Researcher: A tyrosine on one strand of the target lies where all three binding loops of a nanobody meet. The target is a bacterial protein containing a HicB-like antitoxin domain.

Its sequence is: MKYKVFVDDNFHYMDESPRYKLGEFKTLEKAINACKKIVDEFLLENYKPGMTSSELTSQYVLYGEDPFIIGADERIPFFTRDYTSLKAEEICQSV

The starting nanobody is: EVQLVESGGGLVQAGGSLRLSCVASGITSNIKTMAWYRQPPGNERDWVATIRRSITVDADSVKGRFTVSRDNAKNTLYLQMNSLEPEDTATYYCWDGKREIWGQGTLVTVSS

A model of the two together, with the target as the first chain:
Amino acid sequence: MKYKVFVDDNFHYMDESPRYKLGEFKTLEKAINACKKIVDEFLLENYKPGMTSSELTSQYVLYGEDPFIIGADERIPFFTRDYTSLKAEEICQSV
Amino acid sequence: EVQLVESGGGLVQAGGSLRLSCVASGITSNIKTMAWYRQPPGNERDWVATIRRSITVDADSVKGRFTVSRDNAKNTLYLQMNSLEPEDTATYYCWDGKREIWGQGTLVTVSS
């Protein structure tokens, strides 16, 4: 059994697909971790000292990519907004 | 027009190492997402590893042995393959995930 991770990119050129496959994983846990990597990279790249977690989360909502998981028969929920909020708090508190 | 050309394949003994390269040409912007796939003789093409900007993910079968990286200044994708096993024998392909373009492939043969 494998879990496929795709990413929707809302900022693309006309010669590019708006969606790309990130990878295929044997466990749901690994697929979730891949989705988290997409979010983590964005938040860390956009963090500036002094930002609140709410401000950082808003940047992701406006400009971030949307990872998701496809299982055998259906899309498996990964609650990107919830994870983003938790990670943004972690980043902003680590100052 | 984007073109991908792989190189670096060859014959290597089990336990050995190889470094594959994939040079992208015709690109006017940074490559966002690139991947390596491999096709063992008589089998389907399997995903190996993906790099997106600074993130890498890899298949379980190669975890800890293969490392994907890239040099954006040279528009080049790399696959460092260590601790090679006979089961790694395959034609390795470079893939641009956003443009859905494949390279021609480079053959890696791992002898026991």

How do they fit together?

Modeller: The structures and outcomes here are all computed predictions, with no binding measurements behind them. Numbering runs sequentially along each chain, not by an antibody scheme. That tyrosine is the target's Tyr20. The binder's CDR2 reaches from it to a target helix bearing Lys37, Ile38 and Glu41, while CDR3 faces an acidic target loop around Glu16.

Researcher: Is the Gly97Leu candidate better, worse or tied with the start?

Modeller: Better, by prediction, and it becomes the current lead. Gly97 in CDR3 only grazes the target's Tyr20, whereas leucine rests against it, plausibly burying more of the ring. The binder's Lys98 gains a salt bridge to target Glu65 but loses a hydrogen bond to the Ser17 backbone, and binder Lys32 lets go of target Asp9 and Phe11.

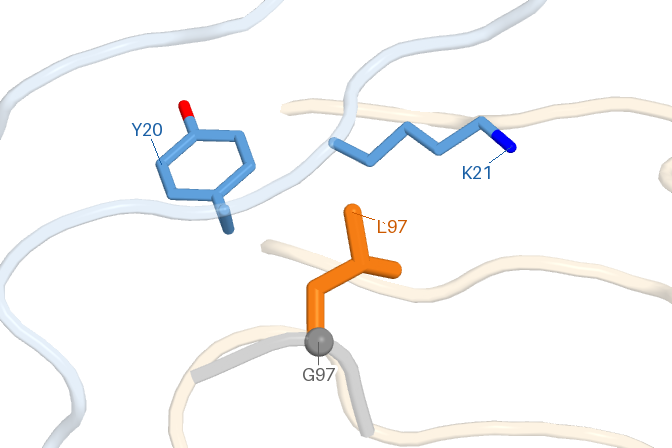
Gly97Leu is shown beside Tyr20 and Lys21, with the old side chain gray, the new one orange and target residues blue. Here and below, any dashes link polar atoms that lie close in one sampled model; the description keeps to bonds found in a majority of the models.

Researcher: Evaluate the effect of Ile55Leu on affinity.

Modeller: Predicted affinity decreases, so isoleucine stays. In CDR2 it lies against Lys37, Ile38 and Glu41 of the target helix. Leucine loses the Glu41 contact, and binder Thr56 loses its backbone hydrogen bond to Lys37. The two side chains are the same size, so moving the branch point seems enough to disturb the fit.

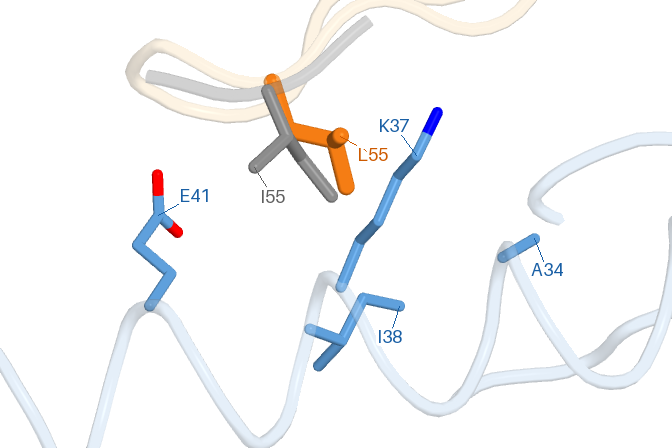
Ile55Leu is shown with target Ala34, Lys37, Ile38 and Glu41.

Researcher: Say Lys98Arg/Glu100Arg goes into the binder. Gain, loss or no real change?

Modeller: No real change is predicted, and neither CDR3 edit is kept. Arg98 retains lysine's salt bridges to target Asp9 and Glu65 and adds one to Glu16. Where Glu100 only brushes target Ser17, Arg100 hydrogen-bonds to it and to the Arg19 backbone. These extra polar contacts may do little more than repay the cost of displacing water.

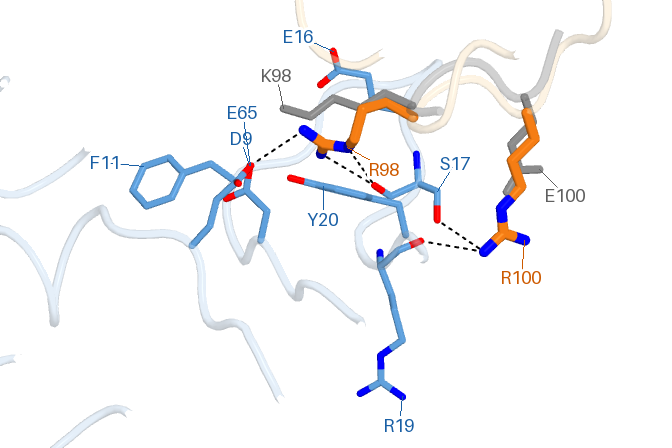
Lys98Arg/Glu100Arg is shown with target residues including Asp9, Glu16, Ser17, Arg19 and Glu65.

Researcher: What does Thr50Met/Leu97Val do to affinity?

Modeller: It sharply reduces predicted affinity, and the current lead stands. Thr50 in CDR2 touches target Leu22 and hydrogen-bonds to its backbone, while Leu97 covers target Tyr20. Methionine lacks the hydroxyl and valine has a shorter reach, but this candidate has no reliable bound arrangement to inspect, and either edit could be responsible.

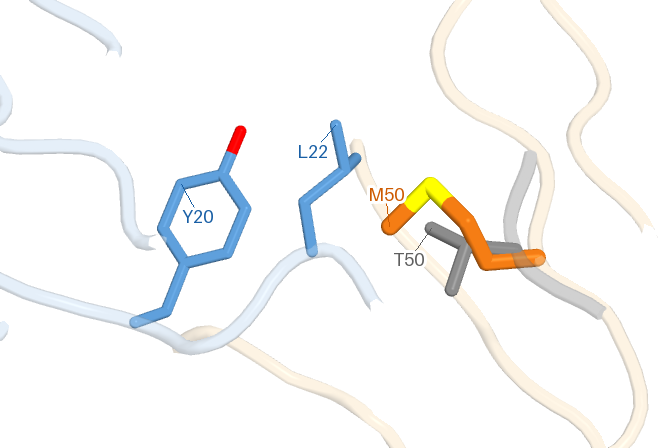
Thr50Met is shown with target Tyr20 and Leu22.

Researcher: Is Ser54Arg likely to strengthen binding?

Modeller: No, it is predicted to be neutral and is not kept. Ser54 in CDR2 hydrogen-bonds to target Glu41 through both backbone and side chain. Arginine keeps only the backbone bond and forms no salt bridge, despite the acids nearby. The serine hydroxyl therefore looks dispensable here.

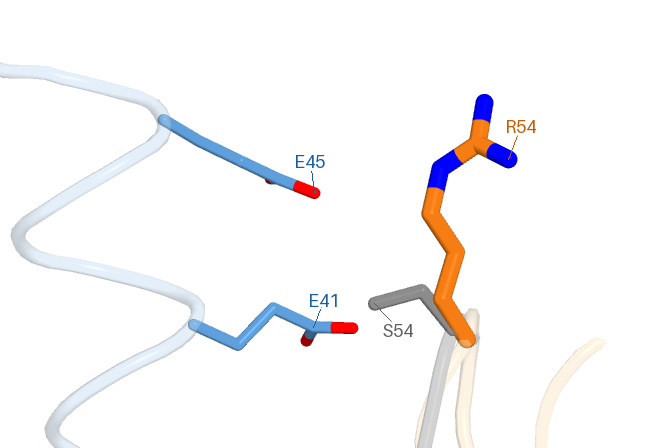
Ser54Arg is shown with target Glu41 and Glu45.

Researcher: Relative to the current lead, is Ser54Thr tighter or looser?

Modeller: Neither; modelled affinity is about the same, so serine stays. Threonine preserves serine's hydrogen bonds to target Glu41 and adds some packing against it. The extra methyl group apparently fits without contributing much.

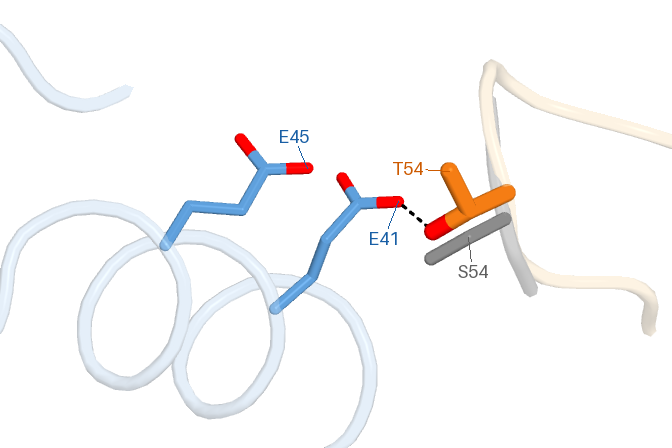
Ser54Thr is shown with target Glu41 and Glu45.

Researcher: How would you tag Leu97Asn: better, worse or tie?

Modeller: Worse, in the prediction, so leucine remains. Asparagine still touches target Tyr20, but the binder shifts. Its Ser54 and Ile55 lose contacts with target Glu41, and its framework Trp47 trades target Phe25 for Lys21. New contacts, including a salt bridge from binder Lys32 to target Glu65, do not compensate. A polar amide is probably a poorer partner for the ring than leucine's hydrocarbon.

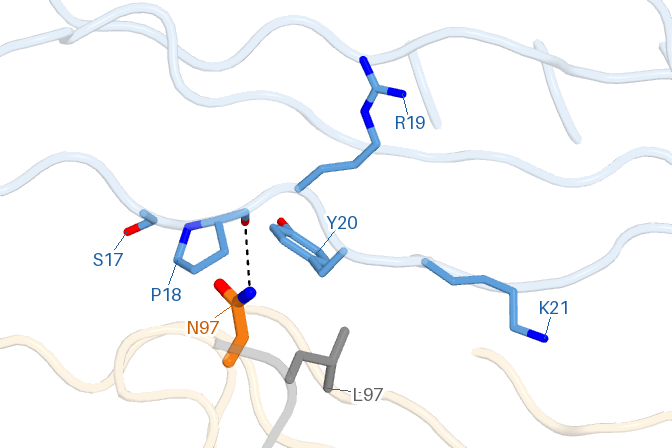
Leu97Asn is shown with the target stretch from Ser17 to Lys21.

Researcher: How does Arg52Glu affect affinity?

Modeller: Computed affinity falls steeply, and the edit is dropped. Arg52 in CDR2 hydrogen-bonds to target Tyr20, lies against Leu22 and Ile38, and forms salt bridges with Glu41 and Glu65. The glutamate candidate cannot be placed with confidence. Repulsion is the likely cause, since the edit points a negative charge at those target acids.

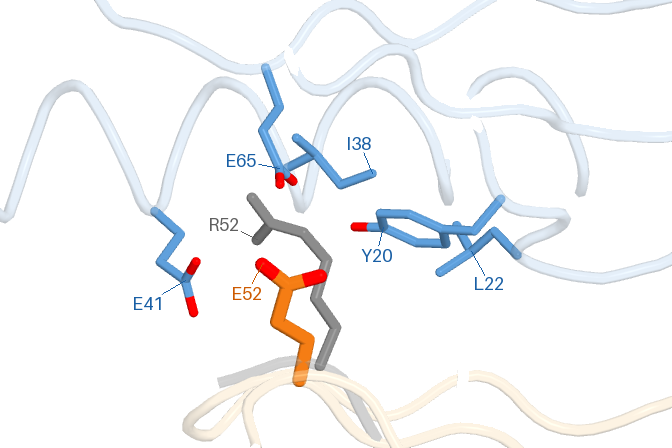
Arg52Glu is laid onto the earlier design's pose, with target Tyr20, Leu22, Ile38, Glu41 and Glu65.

Researcher: Suppose the binder carries Leu97Phe. Gain, loss or no real change?

Modeller: A large predicted loss, so the current lead holds. Leucine's contact with target Tyr20 gives way to a complex too uncertain to interpret. Two aromatic rings might seem natural partners, but phenylalanine may be too bulky and rigid for this space.

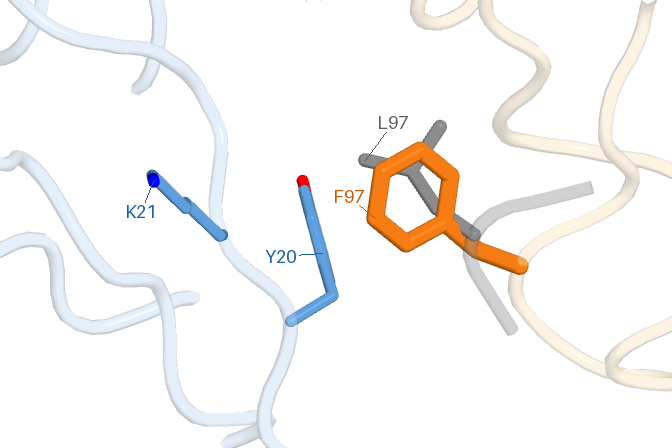
Leu97Phe is shown with target Tyr20 and Lys21.

Researcher: What does Arg52Lys do to affinity?

Modeller: It leaves predicted affinity about where it is, and arginine stays. Lysine keeps the salt bridge to target Glu65 and touches Tyr20 and Ile38, but lacks arginine's Glu41 bridge and Tyr20 hydrogen bond. A different positive side chain seems able to serve without reproducing every contact.

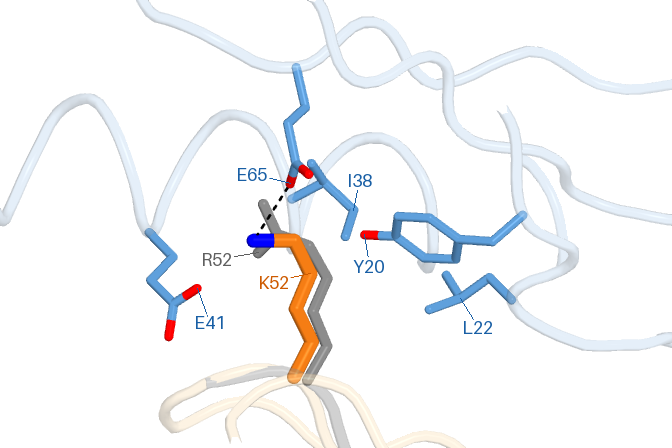
Arg52Lys is shown with target Tyr20, Leu22, Ile38, Glu41 and Glu65.

Researcher: Is Lys98Ala likely to strengthen binding?

Modeller: No, it is expected to weaken it greatly, and it is discarded. Lys98 pairs with target Asp9 and Glu65, lies along Glu16 and Tyr20, and bonds backbone to backbone with Ser17. With alanine, no dependable binding position emerges. Removing both the charge and the long carbon chain probably costs CDR3 an anchor.

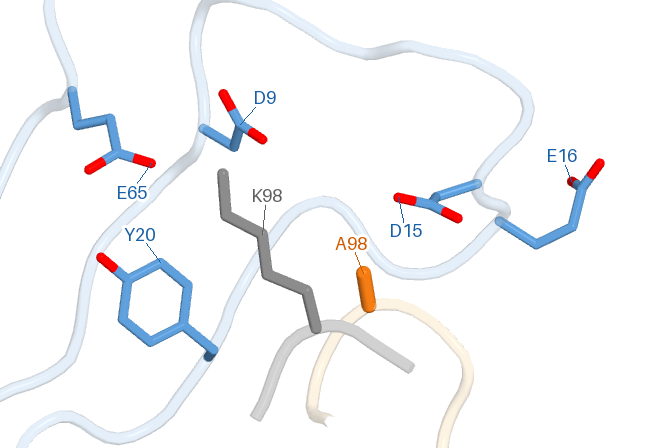
Lys98Ala is shown with target Asp9, Asp15, Glu16, Tyr20 and Glu65.

Researcher: Is Thr33His/Arg52His a tighter or looser binder than the current lead?

Modeller: Tighter, as modelled, and both edits join Leu97 in the current lead. His52 replaces arginine's salt bridges with hydrogen bonds to target Glu41 and Glu65. It keeps the Tyr20 hydrogen bond and the Leu22 and Ile38 contacts, and also presses against Tyr20. The binder's Arg53 picks up a salt bridge to Glu65. In CDR1, His33 makes less contact with Tyr20 than threonine does. That points toward position 52, where a compact ring can combine packing with hydrogen bonding, but the edits come together and neither can take sole credit.

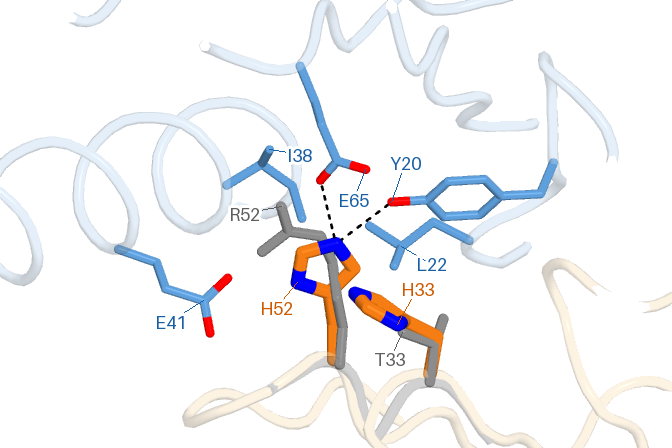
Thr33His/Arg52His is shown with target Tyr20, Leu22, Ile38, Glu41 and Glu65.

Researcher: Better, worse or tie for His52Arg/Ser54Gly?

Modeller: Worse, by prediction, so neither is kept. Arg52 regains its salt bridges but lacks histidine's packing against target Tyr20, and Gly54 holds target Glu41 only through its backbone. Binder Arg53 also loses Glu41, and binder Lys98 loses target Glu65. This fits a preference for His52, though glycine's flexibility could also be loosening CDR2.

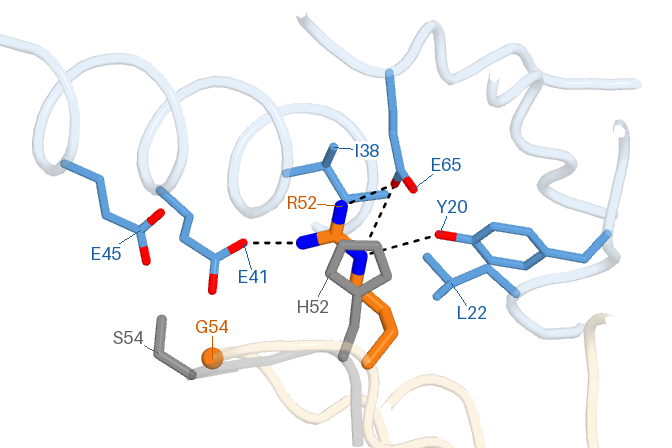
His52Arg/Ser54Gly is shown with target residues including Tyr20, Glu41, Glu45 and Glu65.

Researcher: Evaluate His52Trp/Ile55Asn for its effect on affinity.

Modeller: Predicted affinity decreases greatly, and the current lead is unchanged. Trp52 touches target Leu22, Lys37 and Ile38 but makes none of histidine's hydrogen bonds. Asn55 exchanges isoleucine's packing along the helix for a hydrogen bond to target Glu41. Binder His33 now engages target Tyr20, while binder Arg53 loses Glu65. Too much bulk at 52, lost nonpolar surface at 55, or both could explain it.

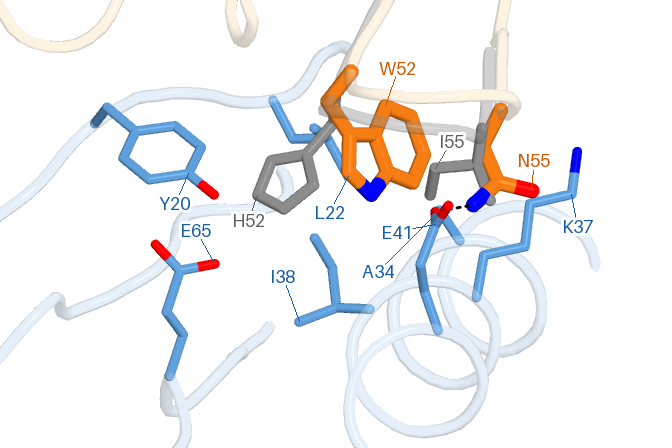
His52Trp/Ile55Asn is shown with target residues including Tyr20, Leu22, Lys37, Ile38 and Glu41.

Researcher: Say the binder takes Thr50Ser/Glu100Arg. Gain, loss or no real change?

Modeller: No real change in computed binding, so the pair is not carried forward. Serine keeps threonine's contacts with target Leu22, including the hydrogen bond to its backbone. Glu100 already bonds to target Ser17 in the current lead, and arginine adds a bond to the Arg19 backbone. Elsewhere, binder Arg99 gains a salt bridge to target Asp15 and binder Trp47 a bond to the Leu22 backbone, while His52 slips off Leu22.

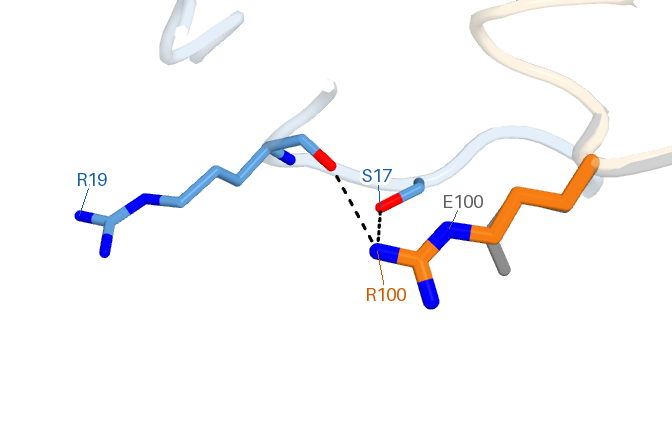
Glu100Arg is shown with target Ser17 and Arg19.

Researcher: What does Leu97Met/Lys98Asn do to affinity?

Modeller: It reduces modelled affinity and is set aside. Methionine still rests on target Tyr20. Asn98 hydrogen-bonds to that tyrosine but gives up lysine's salt bridges to target Asp9 and Glu65, and binder His52 loses its bonds to Tyr20 and Glu41. The missing charge is a plausible cause, in line with Lys98Ala, although methionine may contribute.

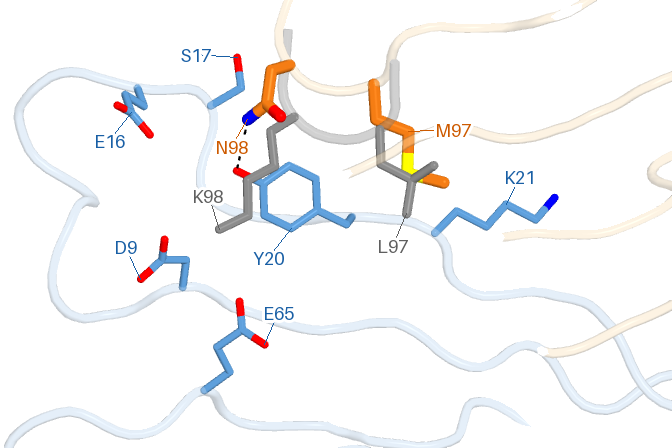
Leu97Met/Lys98Asn is shown with target residues including Asp9, Glu16, Tyr20 and Glu65.

Researcher: With His33 and His52 now in the binder, is Leu97Phe likely to strengthen binding?

Modeller: No, it is again predicted to weaken it greatly, and leucine stays. Phenylalanine touches target Lys21 as well as Tyr20, but binder His52 loses its hold on Tyr20 and its hydrogen bond to Glu41. The larger ring appears to gain its own contact at a neighbour's expense.

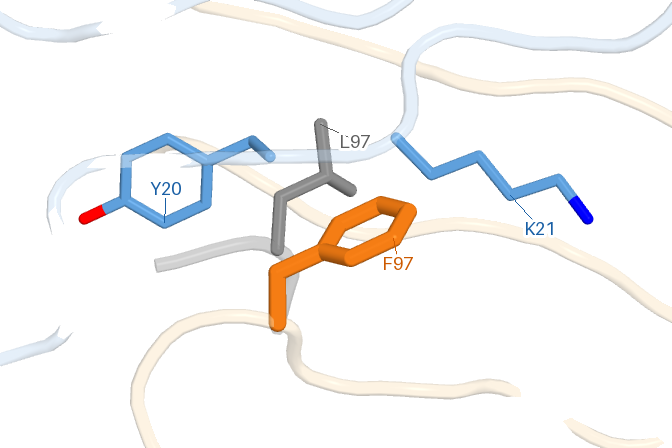
Leu97Phe is shown with target Tyr20 and Lys21.

Researcher: Against the current lead, is Ile55Tyr tighter or looser?

Modeller: Neither; expected affinity is about level, so isoleucine is retained. Tyrosine keeps target Lys37 and Ile38, reaches Ala34, and swaps packing against Glu41 for a backbone hydrogen bond. Binder Arg53 loses its bridges to target Glu41 and Glu65, and binder Thr56 its bond to Lys37. The gains and losses may simply cancel.

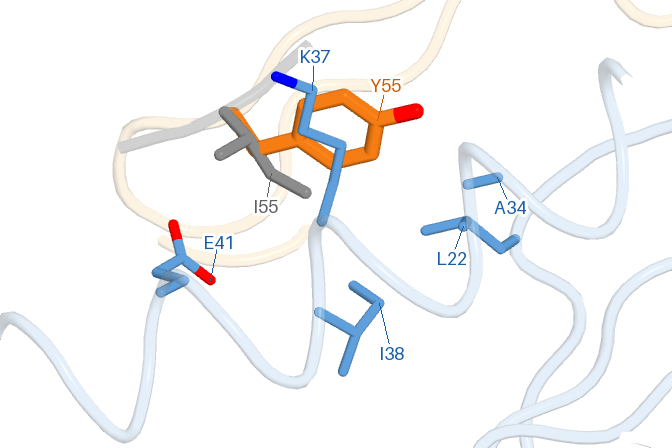
Ile55Tyr is shown with target Leu22, Ala34, Lys37, Ile38 and Glu41.

Researcher: Which design comes out best overall?

Modeller: The one carrying Thr33His/Arg52His/Gly97Leu, which is predicted to bind far better than the start.

Its sequence is: EVQLVESGGGLVQAGGSLRLSCVASGITSNIKHMAWYRQPPGNERDWVATIHRSITVDADSVKGRFTVSRDNAKNTLYLQMNSLEPEDTATYYCWDLKREIWGQGTLVTVSS

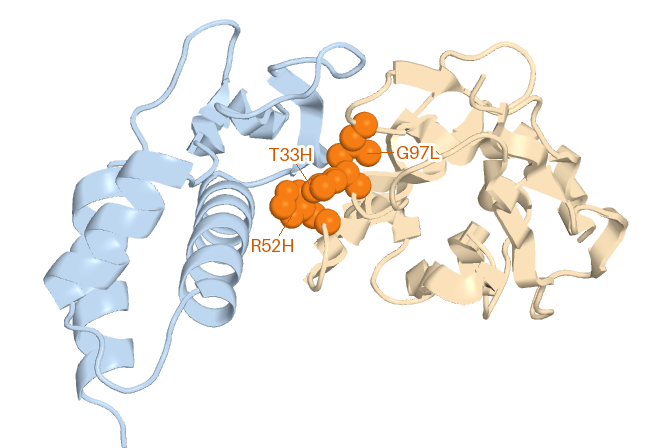
The whole final complex is shown with the target pale blue, the binder pale orange and the side chains changed by Thr33His/Arg52His/Gly97Leu as orange spheres.

Researcher: What does this target want from a binder?

Modeller: The predictions favor a close fit around target Tyr20, with partners for the nearby acids. At binder position 97 that means leucine, nonpolar and moderate in size. Position 98 favors a long positive side chain, lysine or arginine, reaching target Asp9 and Glu65. At 52, arginine and lysine do about equally well, and histidine, introduced together with His33, does best.

Along the target helix, binder Arg53 supplies salt bridges, and position 55 accepts isoleucine or tyrosine more readily than leucine. Position 54 tolerates serine, threonine or arginine, all keeping the backbone bond to target Glu41. Threonine or serine at 50 holds the target's Leu22 backbone. Framework Trp47 and Asp60 contact the target around Phe25 and Lys30, though no edit probes their importance.

The predictions argue against an acid at 52, phenylalanine or asparagine at 97, and a short, uncharged side chain at 98. They show no clear reward for extra arginines at 54 or 100, and they favor new contacts that leave the network around target Tyr20, Glu41 and Glu65 intact.